Target, an ArnR1-like winged helix-turn-helix domain-containing protein from Nitrosopumilaceae: MDSNSFDSVDYLILASITQGVTKYTSIFKNCKKTNAAKFRDHVNKLEDVNLITIDKSDNWFTRNTNPSIILKDEGKRFVKEHSTKINQEWELFKVKNG

Starting design, a 91-residue minibinder: SLEDLAAKKAVKDLKKKLKSSEKYLKKNVDKLDLFQVEDVIVENAALTDDLAEKHPQAAKEFYALYQEFLKFAKGIGKEVMKIQAERAANN

In silico complex, binder last:
């Protein structure tokens, strides 16, 4: 799968999950150059292409406004195939936020 | 101290943001969907976490105010649902 349709926000989302940061708001906090609506668009795109799933679609009614984001099998494969890019985005995030 | 002044400014800015978010939600309750309410909650949660990282003592004092905001925002979500249900029943 070509990576040219994904941007740095997409890779930082996947990198965060790989590092064990799986809660929605925690991942959003890492993505400092976006807002909540744009972040939601990125999460939806990654779900639409079958890389991730969101634990609950209607979870804020159940008092869980911070769902977990889970890598699907295709997402795990994508992360392995693009590990250099994903690791680069994580290291860049750490330098800028260190 | 300079640290105390920075902490007070950060709390003041975040209180202003919370109040602005509450006004936005209240003014637009008839136009919002639940995702938009969630977006407002997510933004303020992230700002509150940032306050806690930078000024942990000030964040302890702020936390009760954030919890009041969260309760208000969830109430707006319930009202959004009620409005949508009423519109569906009338159509």
């Amino acid at each position: 799968m070509d990576s040219n349709s994904f941007d740095s926000v997409d890779y930082l989302i996947l990198a965060s999950i790989t590092q064990g940061v799986t809660k929605y708001t925690s991942i959003f906090k890492n993505c400092k150059k976006t807002n909540a609506a744009k972040f939601r668009d990125h999460v939806n795109k990654l779900e639409d292409v079958n890389l991730i799933t969101i634990d609950k679609s209607d979870n804020w009614f159940t008092r869980n406004t911070n769902p977990s984001i889970i890598l699907k099998d295709e997402g795990k494969r994508f992360v392995k195939e693009h590990s250099t890019k994903i690791n680069q985005e994580w290291e860049l995030f750490k330098v800028k936020n260190g | 101290s300079l640290e105390d002044l920075a902490a007070k400014k950060a709390v003041k800015d975040l209180k202003k943001k919370l109040k602005s978010s509450e006004k936005y939600l209240k003014k637009n309750v008839d136009k919002l969907d639940l995702f938009q309410v969630e977006d407002v909650i997510v933004e303020n949660a992230a700002l509150t976490d940032d306050l806690a990282e930078k000024h942990p003592q000030a964040a302890k004092e702020f936390y009760a105010l954030y919890q009041e905001f969260l309760k208000f925002a969830k109430g707006i979500g319930k009202e959004v649902m009620k409005i949508q249900a009423e519109r569906a029943a009338n159509n």

All structures here are computed rather than measured, so every effect on binding is a prediction.

## Variant 1: E43Y and D50S

On binder helix 2, E43 rests against target A36 and hydrogen-bonds to its backbone, while D50 only grazes target K29 and K32. The two swaps make for a worse predicted binder and are dropped. No reliable pose emerges. Losing the backbone bond or an acid near two lysines could each be responsible.

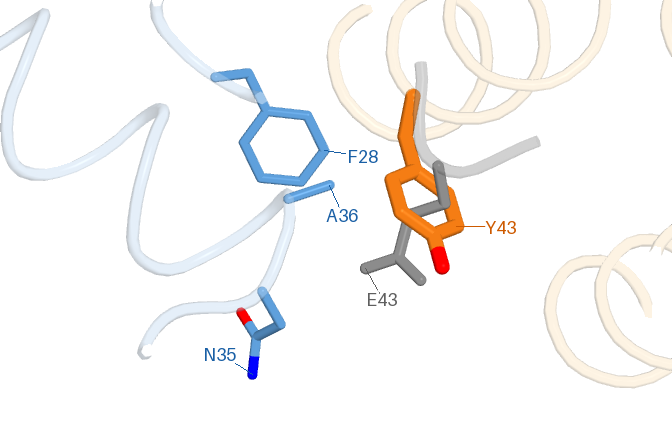
E43Y near target F28, N35 and A36, with the old side chain in gray, the new one in orange and target residues in blue. In every panel, a dashed line is a polar contact in that particular model; the text follows the consensus of the predictions, so the two can differ.

## Variant 2: I41D

Binder I41, on helix 2, makes only glancing contact with target T65. On this prediction, I41D would weaken binding, and the starting design stays. The complex cannot be modelled with confidence. So small a contact explains little, though aspartate also favors a helix less than isoleucine does.

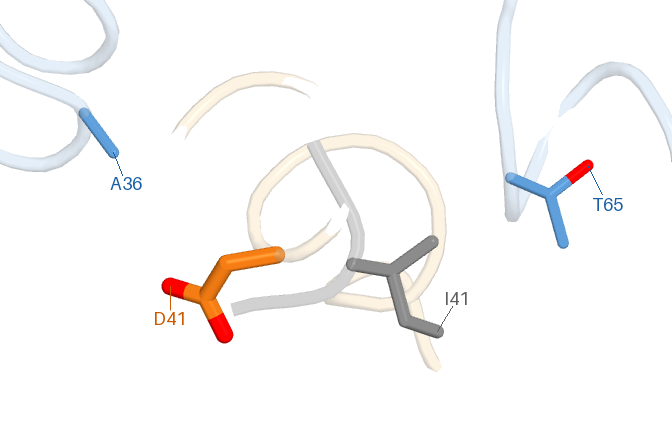
I41D with target A36 and T65.

## Variant 3: V42N and M81E

Binder V42 sits against target Y24, T25, F28 and A36, and M81 on helix 3 lies on target F61. With both swaps in place, the target is predicted to be engaged less well than by the working design, which is retained. The binding mode is uncertain. Both swaps put polar groups against aromatic surfaces, where shedding water is probably poorly repaid.

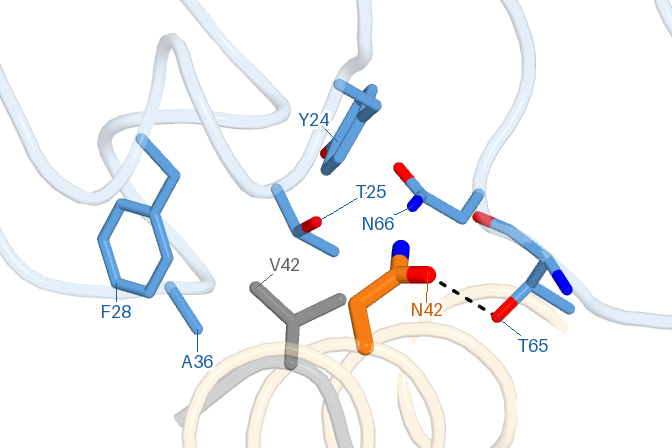
V42N among target Y24, T25, F28, A36, T65 and N66.

## Variant 4: E38D

Binder E38, on helix 2, just brushes target T65 and P67. The variant is predicted to outperform the working design by a wide margin and replaces it. D38 lies against target W60, and binder E43 gains contact with target F28. The charge is unchanged, so the gain probably reflects better seating against these aromatic residues.

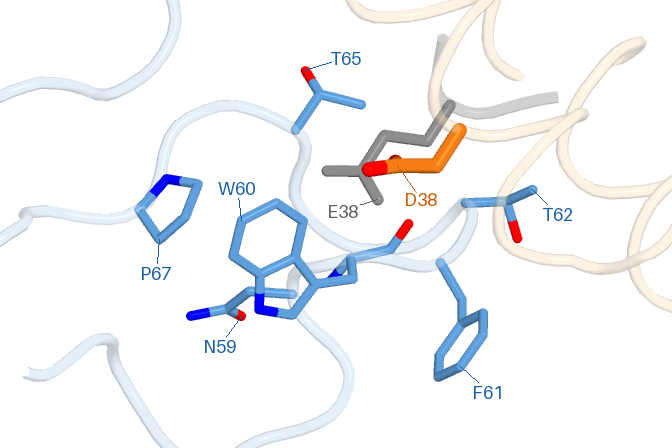
E38D with target N59, W60, F61, T62, T65 and P67.

## Variant 5: I41L, V42T and E43I

Binder I41 skims target T65, and V42 contacts target Y24, F28 and A36. Binder E43 touches target F28 and A36 and bonds to the A36 backbone. Together the swaps are likely to be highly detrimental to binding, and none is kept. No dependable pose is found. Threonine brings a hydroxyl to a largely nonpolar patch and isoleucine cannot form the backbone bond, but the effects are not separable.

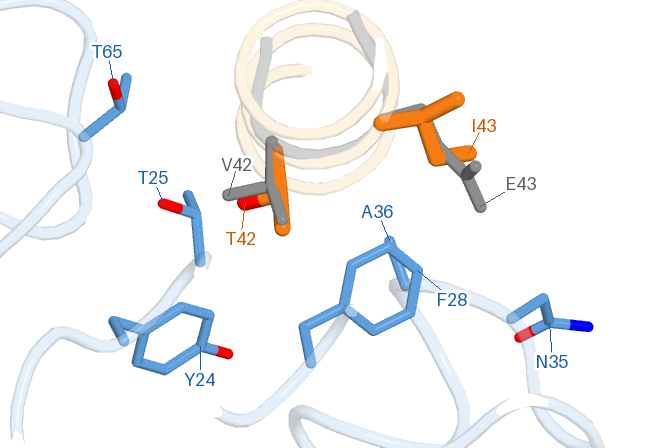
V42T and E43I laid onto the earlier design's pose, with target Y24, T25, F28, N35, A36 and T65.

## Variant 6: E43H

Binder E43, which meets target F28 and the A36 backbone, now changes alone. The swap sharply decreases predicted affinity and is discarded. The binder has no well-defined placement. A flexible carboxylate is a good acceptor for a backbone NH, and histidine's ring probably cannot reproduce that geometry.

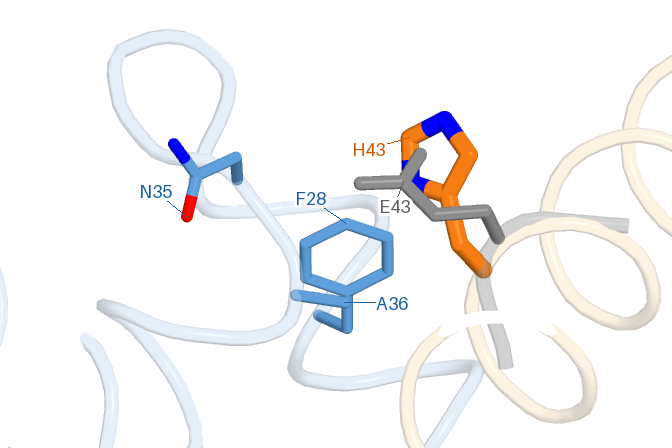
E43H laid onto the earlier design's pose, with target F28, N35 and A36.

## Variant 7: D39Q

Binder D39, on helix 2, lies against target A36 and A37 and forms a salt bridge with target R40. D39Q makes for a much worse predicted binder, so aspartate stays. The model settles on no reliable arrangement. Glutamine is neutral and longer, which suggests that the charge pair, the compact fit or both are important.

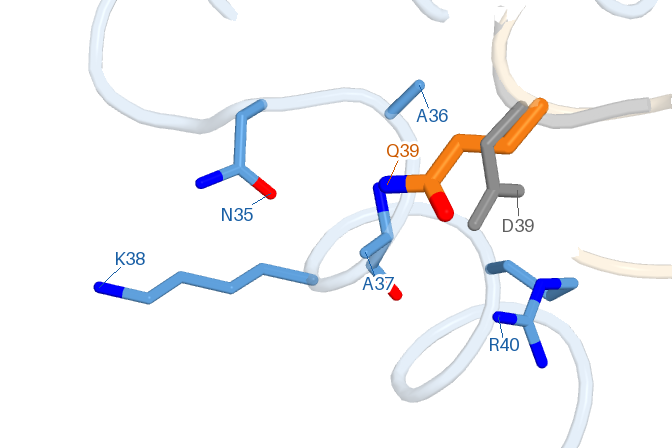
D39Q laid onto the earlier design's pose, with target N35, A36, A37, K38 and R40.

## Variant 8: F35Y and V42M

On binder helix 2, F35 leans on target R40, and V42 occupies the patch formed by target Y24, F28 and A36. On this prediction, the pair would make binding much weaker, and it is set aside. The pose is unresolved. Methionine may be too long for the valine site, although tyrosine's added hydroxyl could also contribute.

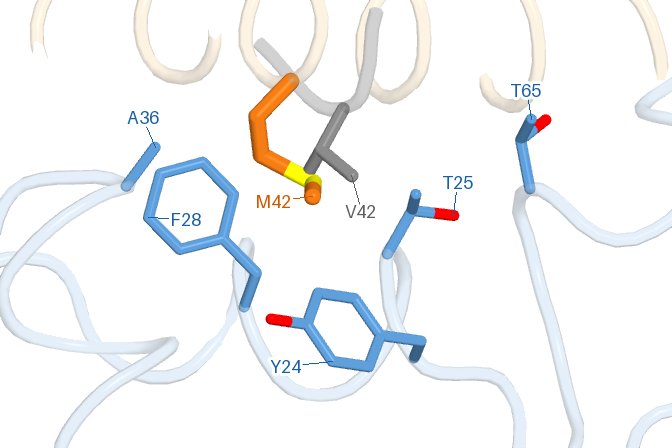
V42M with target Y24, T25, F28, A36 and T65.

## Variant 9: L34F

Binder L34, on helix 2, rests on target F61. With L34F in place, modelled engagement is far poorer than in the working design, and leucine is kept. No trustworthy complex results. Both side chains are hydrophobic, so the likely problem is shape, with a rigid ring fitting poorly beside the target's own aromatics.

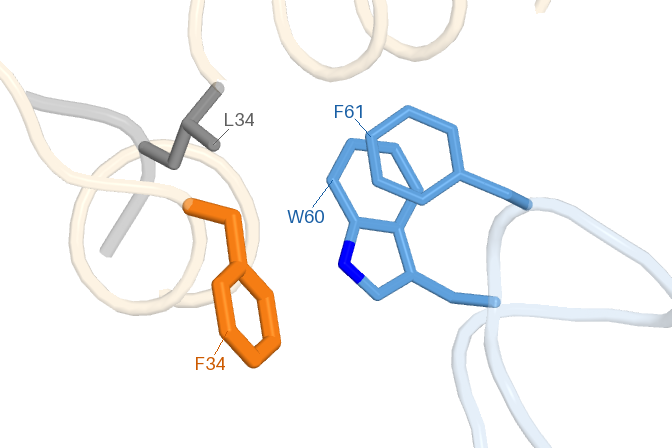
L34F beside target W60 and F61.

## Variant 10: D49E and M81V

Binder D49, on helix 2, touches target K29, while M81 by now has no consistent target contact. This variant outperforms the working design in the prediction and takes its place. E49 keeps the K29 contact and adds a hydrogen bond to target T25. Binder V81 makes no lasting contact, but K74 on helix 3 now meets target F61. Glutamate's extra reach is a plausible cause, though an indirect effect of M81V is not excluded.

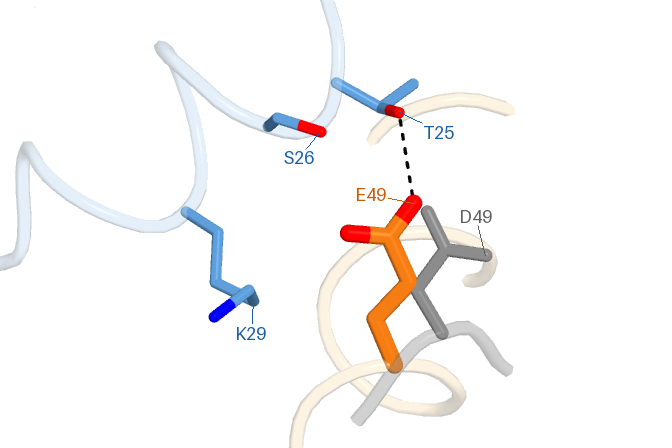
D49E with target T25, S26 and K29.

## Variant 11: D38Q and K74V

Binder D38 contacts target W60, and K74 contacts target F61. The swaps are likely to be beneficial for binding, and both carry forward. Q38 and V74 keep the same partners, binder I41 gains contact with target F61, and binder E49 loses its bond to target T25. Removing two charges beside aromatic rings may make them easier to bury. Since glutamine is as long as the original glutamate, position 38 apparently need not be short.

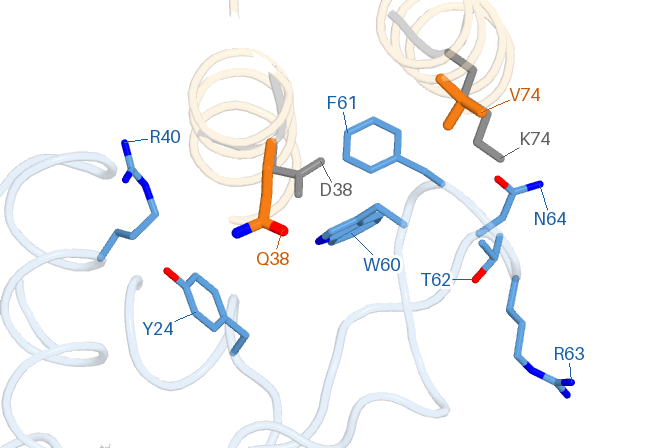
D38Q and K74V with target Y24, R40, W60, F61, T62, R63 and N64.

## Variant 12: V42F, E43F and Y66W

Binder V42 and E43 share target F28 and A36, with V42 also touching target Y24 and E43 bonding to the A36 backbone. Binder Y66, on helix 3, has no regular target contact. The three changes greatly decrease computed affinity and are dropped. No credible pose is obtained. Two adjacent rings may crowd the site, and phenylalanine cannot replace the hydrogen bond.

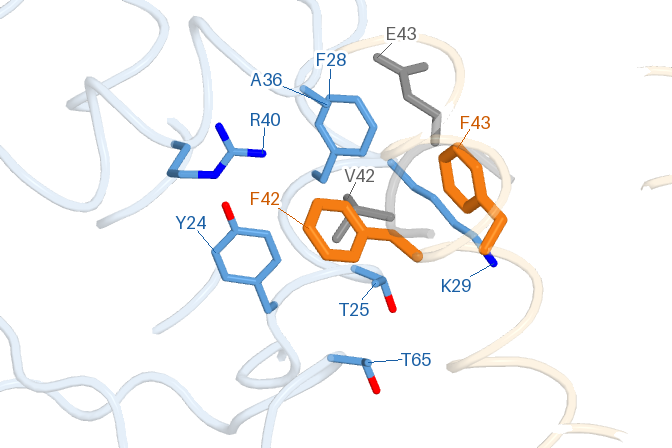
V42F and E43F with target Y24, T25, F28, K29, A36, R40 and T65.

## Variant 13: V42R and E53R

Binder V42 sits on target Y24, F28 and A36, and E53 on helix 2 forms a salt bridge with target K29. The two arginines make for a far worse predicted binder and are not retained. The docking is uncertain. One puts a long, charged side chain on a mostly nonpolar patch, and the other probably turns attraction to K29 into repulsion.

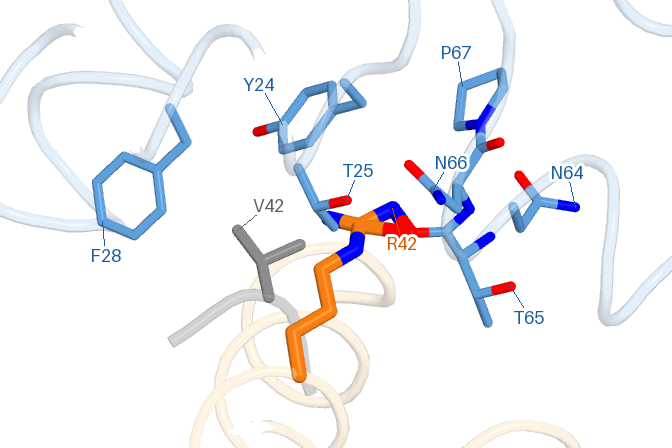
V42R with target Y24, T25, F28, N64, T65, N66 and P67.

## Variant 14: V42F and E49Y

Binder V42 lies on the same patch around target F28, and E49 lies along target K29. On this prediction, these swaps would weaken binding substantially, so the working design stands. The model gives no firm placement. Excess bulk at 42 may again be at fault, but losing an acid beside K29 is also a candidate.

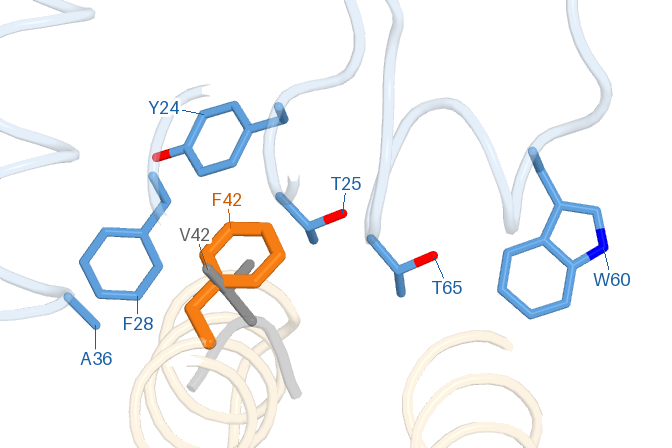
V42F with target Y24, T25, F28, A36, W60 and T65.

## Variant 15: F35D, A59K and V74N

Binder F35 contacts target R40. On binder helix 3, A59 has no persistent target contact and V74 touches target F61. With these swaps in place, the target is predicted to be engaged better, and the variant becomes the working design.

D35 still lies against target R40 and forms salt bridges with both R40 and R63. The backbone of binder N74 hydrogen-bonds to target W60, while K59 has no stable partner on the target. Binder V37 now meets W60, and Q38 bonds to R63 and the target T65 backbone. Contacts of binder I41 with target F61 and binder A45 with target T25 are lost. An acid between two arginines is an appealing explanation, although no swap is isolated.

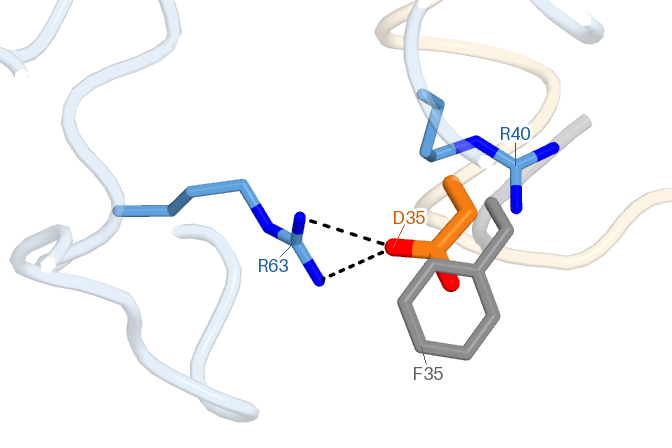
F35D with target R40 and R63.

## Variant 16: D35F and N74K

Binder D35 bridges target R40 and R63, and the N74 backbone bonds to target W60. Restoring both starting residues gives a binder predicted to underperform the working design, which is kept. The pose shifts, with F35 touching R40 without salt bridges and K74 resting on target T65. Binder L34 and V37 move from W60 to target F61, and Q38 trades its R63 bond for contact with W60. The lost polar links probably helped hold the binder in position.

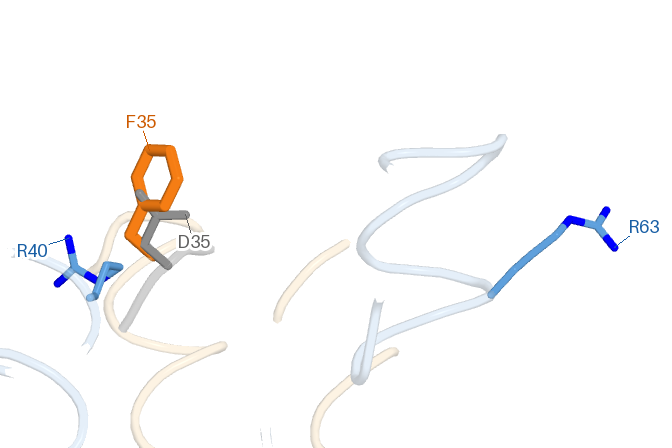
D35F with target R40 and R63.

## Variant 17: D35F and E49D

Binder D35 pairs with target R40 and R63, and E49 now forms a salt bridge with target K29. These reversions are likely to be strongly detrimental to binding and are discarded. F35 and D49 still touch R40 and K29, respectively, but their salt bridges disappear, as do the links from binder Q38 to target R63 and T65. Binder L34, Q38 and V42 gain contacts with target F61, W60 and A36, respectively. That added packing seemingly cannot make up for losing charge pairs at both ends of the interface.

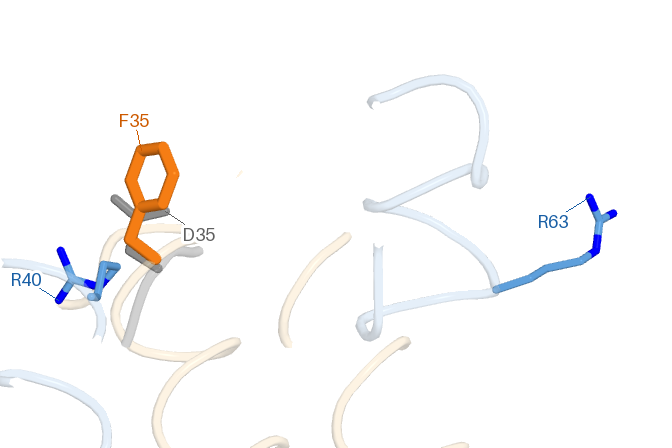
D35F beside target R40 and R63.

## Variant 18: D39F, A46L and A73V

Binder D39 contacts target A36 and A37 and pairs with R40. Binder A46, on helix 2, fits against target F28 and K29, and A73 on helix 3 scarcely reaches target W60. The changes markedly decrease predicted affinity, and none carries forward. No convincing pose remains. All three add bulk and one removes a salt bridge, so crowding and lost charge pairing are both plausible.

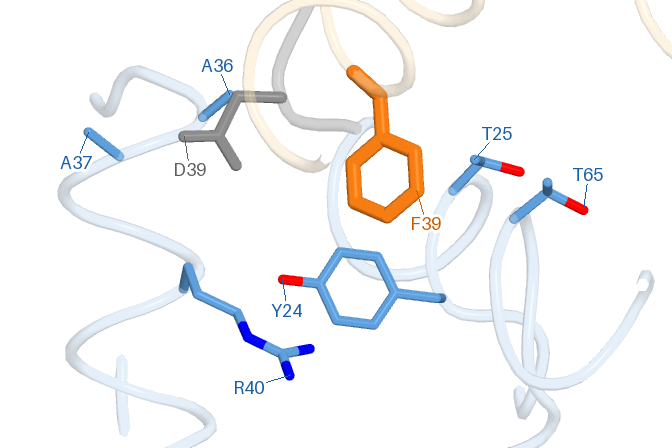
D39F with target Y24, T25, A36, A37, R40 and T65.

## Variant 19: L34D, D35E and A46Y

Binder L34 rests on target W60, D35 bridges target R40 and R63, and A46 meets target F28 and K29. The set makes for a much worse predicted binder and is dropped. The complex is not reliably modelled. A charge against tryptophan or a large ring in the alanine site could suffice, so whether glutamate can serve at 35 remains open.

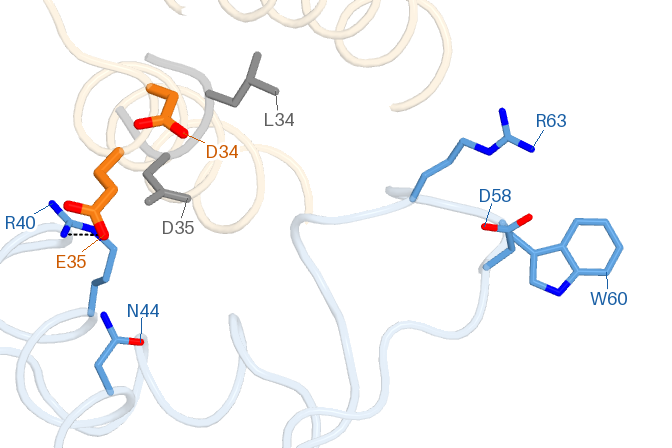
D35E and L34D with target R40, N44, D58, W60 and R63.

## Final design

Variant 15 is the best overall, with a confidently modelled interface and far better predicted binding than the start. Its net swaps are F35D, E38Q, D49E, A59K, K74N and M81V.

Final sequence: SLEDLAAKKAVKDLKKKLKSSEKYLKKNVDKLDLDQVQDVIVENAALTEDLAEKHPQAKKEFYALYQEFLKFANGIGKEVVKIQAERAANN

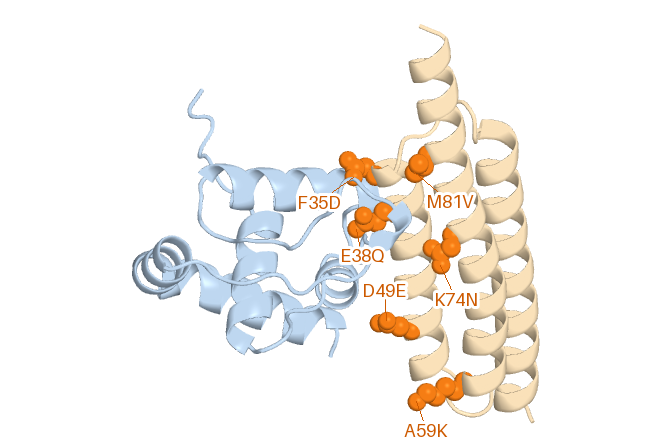
The final complex, with the target in pale blue, the binder in pale orange and side chains that differ from the start as orange spheres.

## What the predictions favor

Binder helix 2 carries most of the interface, and the predictions favor acids facing the target's basic residues. Binder D35 pairs with target R40 and R63, and D39 with R40. Further along, binder E49, D50 and E53 surround target K29, with D50 also reaching K32. Between these clusters, binder E43 bonds to the target A36 backbone, while Q38 bonds to R63 and the T65 backbone.

The target's aromatic residues appear to suit modest aliphatic side chains: binder L34, V37 and I41 against W60, V42 against Y24 and F28, and A46 against F28. Helix 3 adds a backbone bond from binder N74 to target W60 and a contact from binder K78 to target F61.

The clearest changes to avoid are those predicted to harm binding on their own: L34F, D39Q, I41D and E43H. Larger or more polar residues at binder 42, bulk at 46 and the loss of acids near target K29 also look unfavorable, although these are tested only alongside other swaps.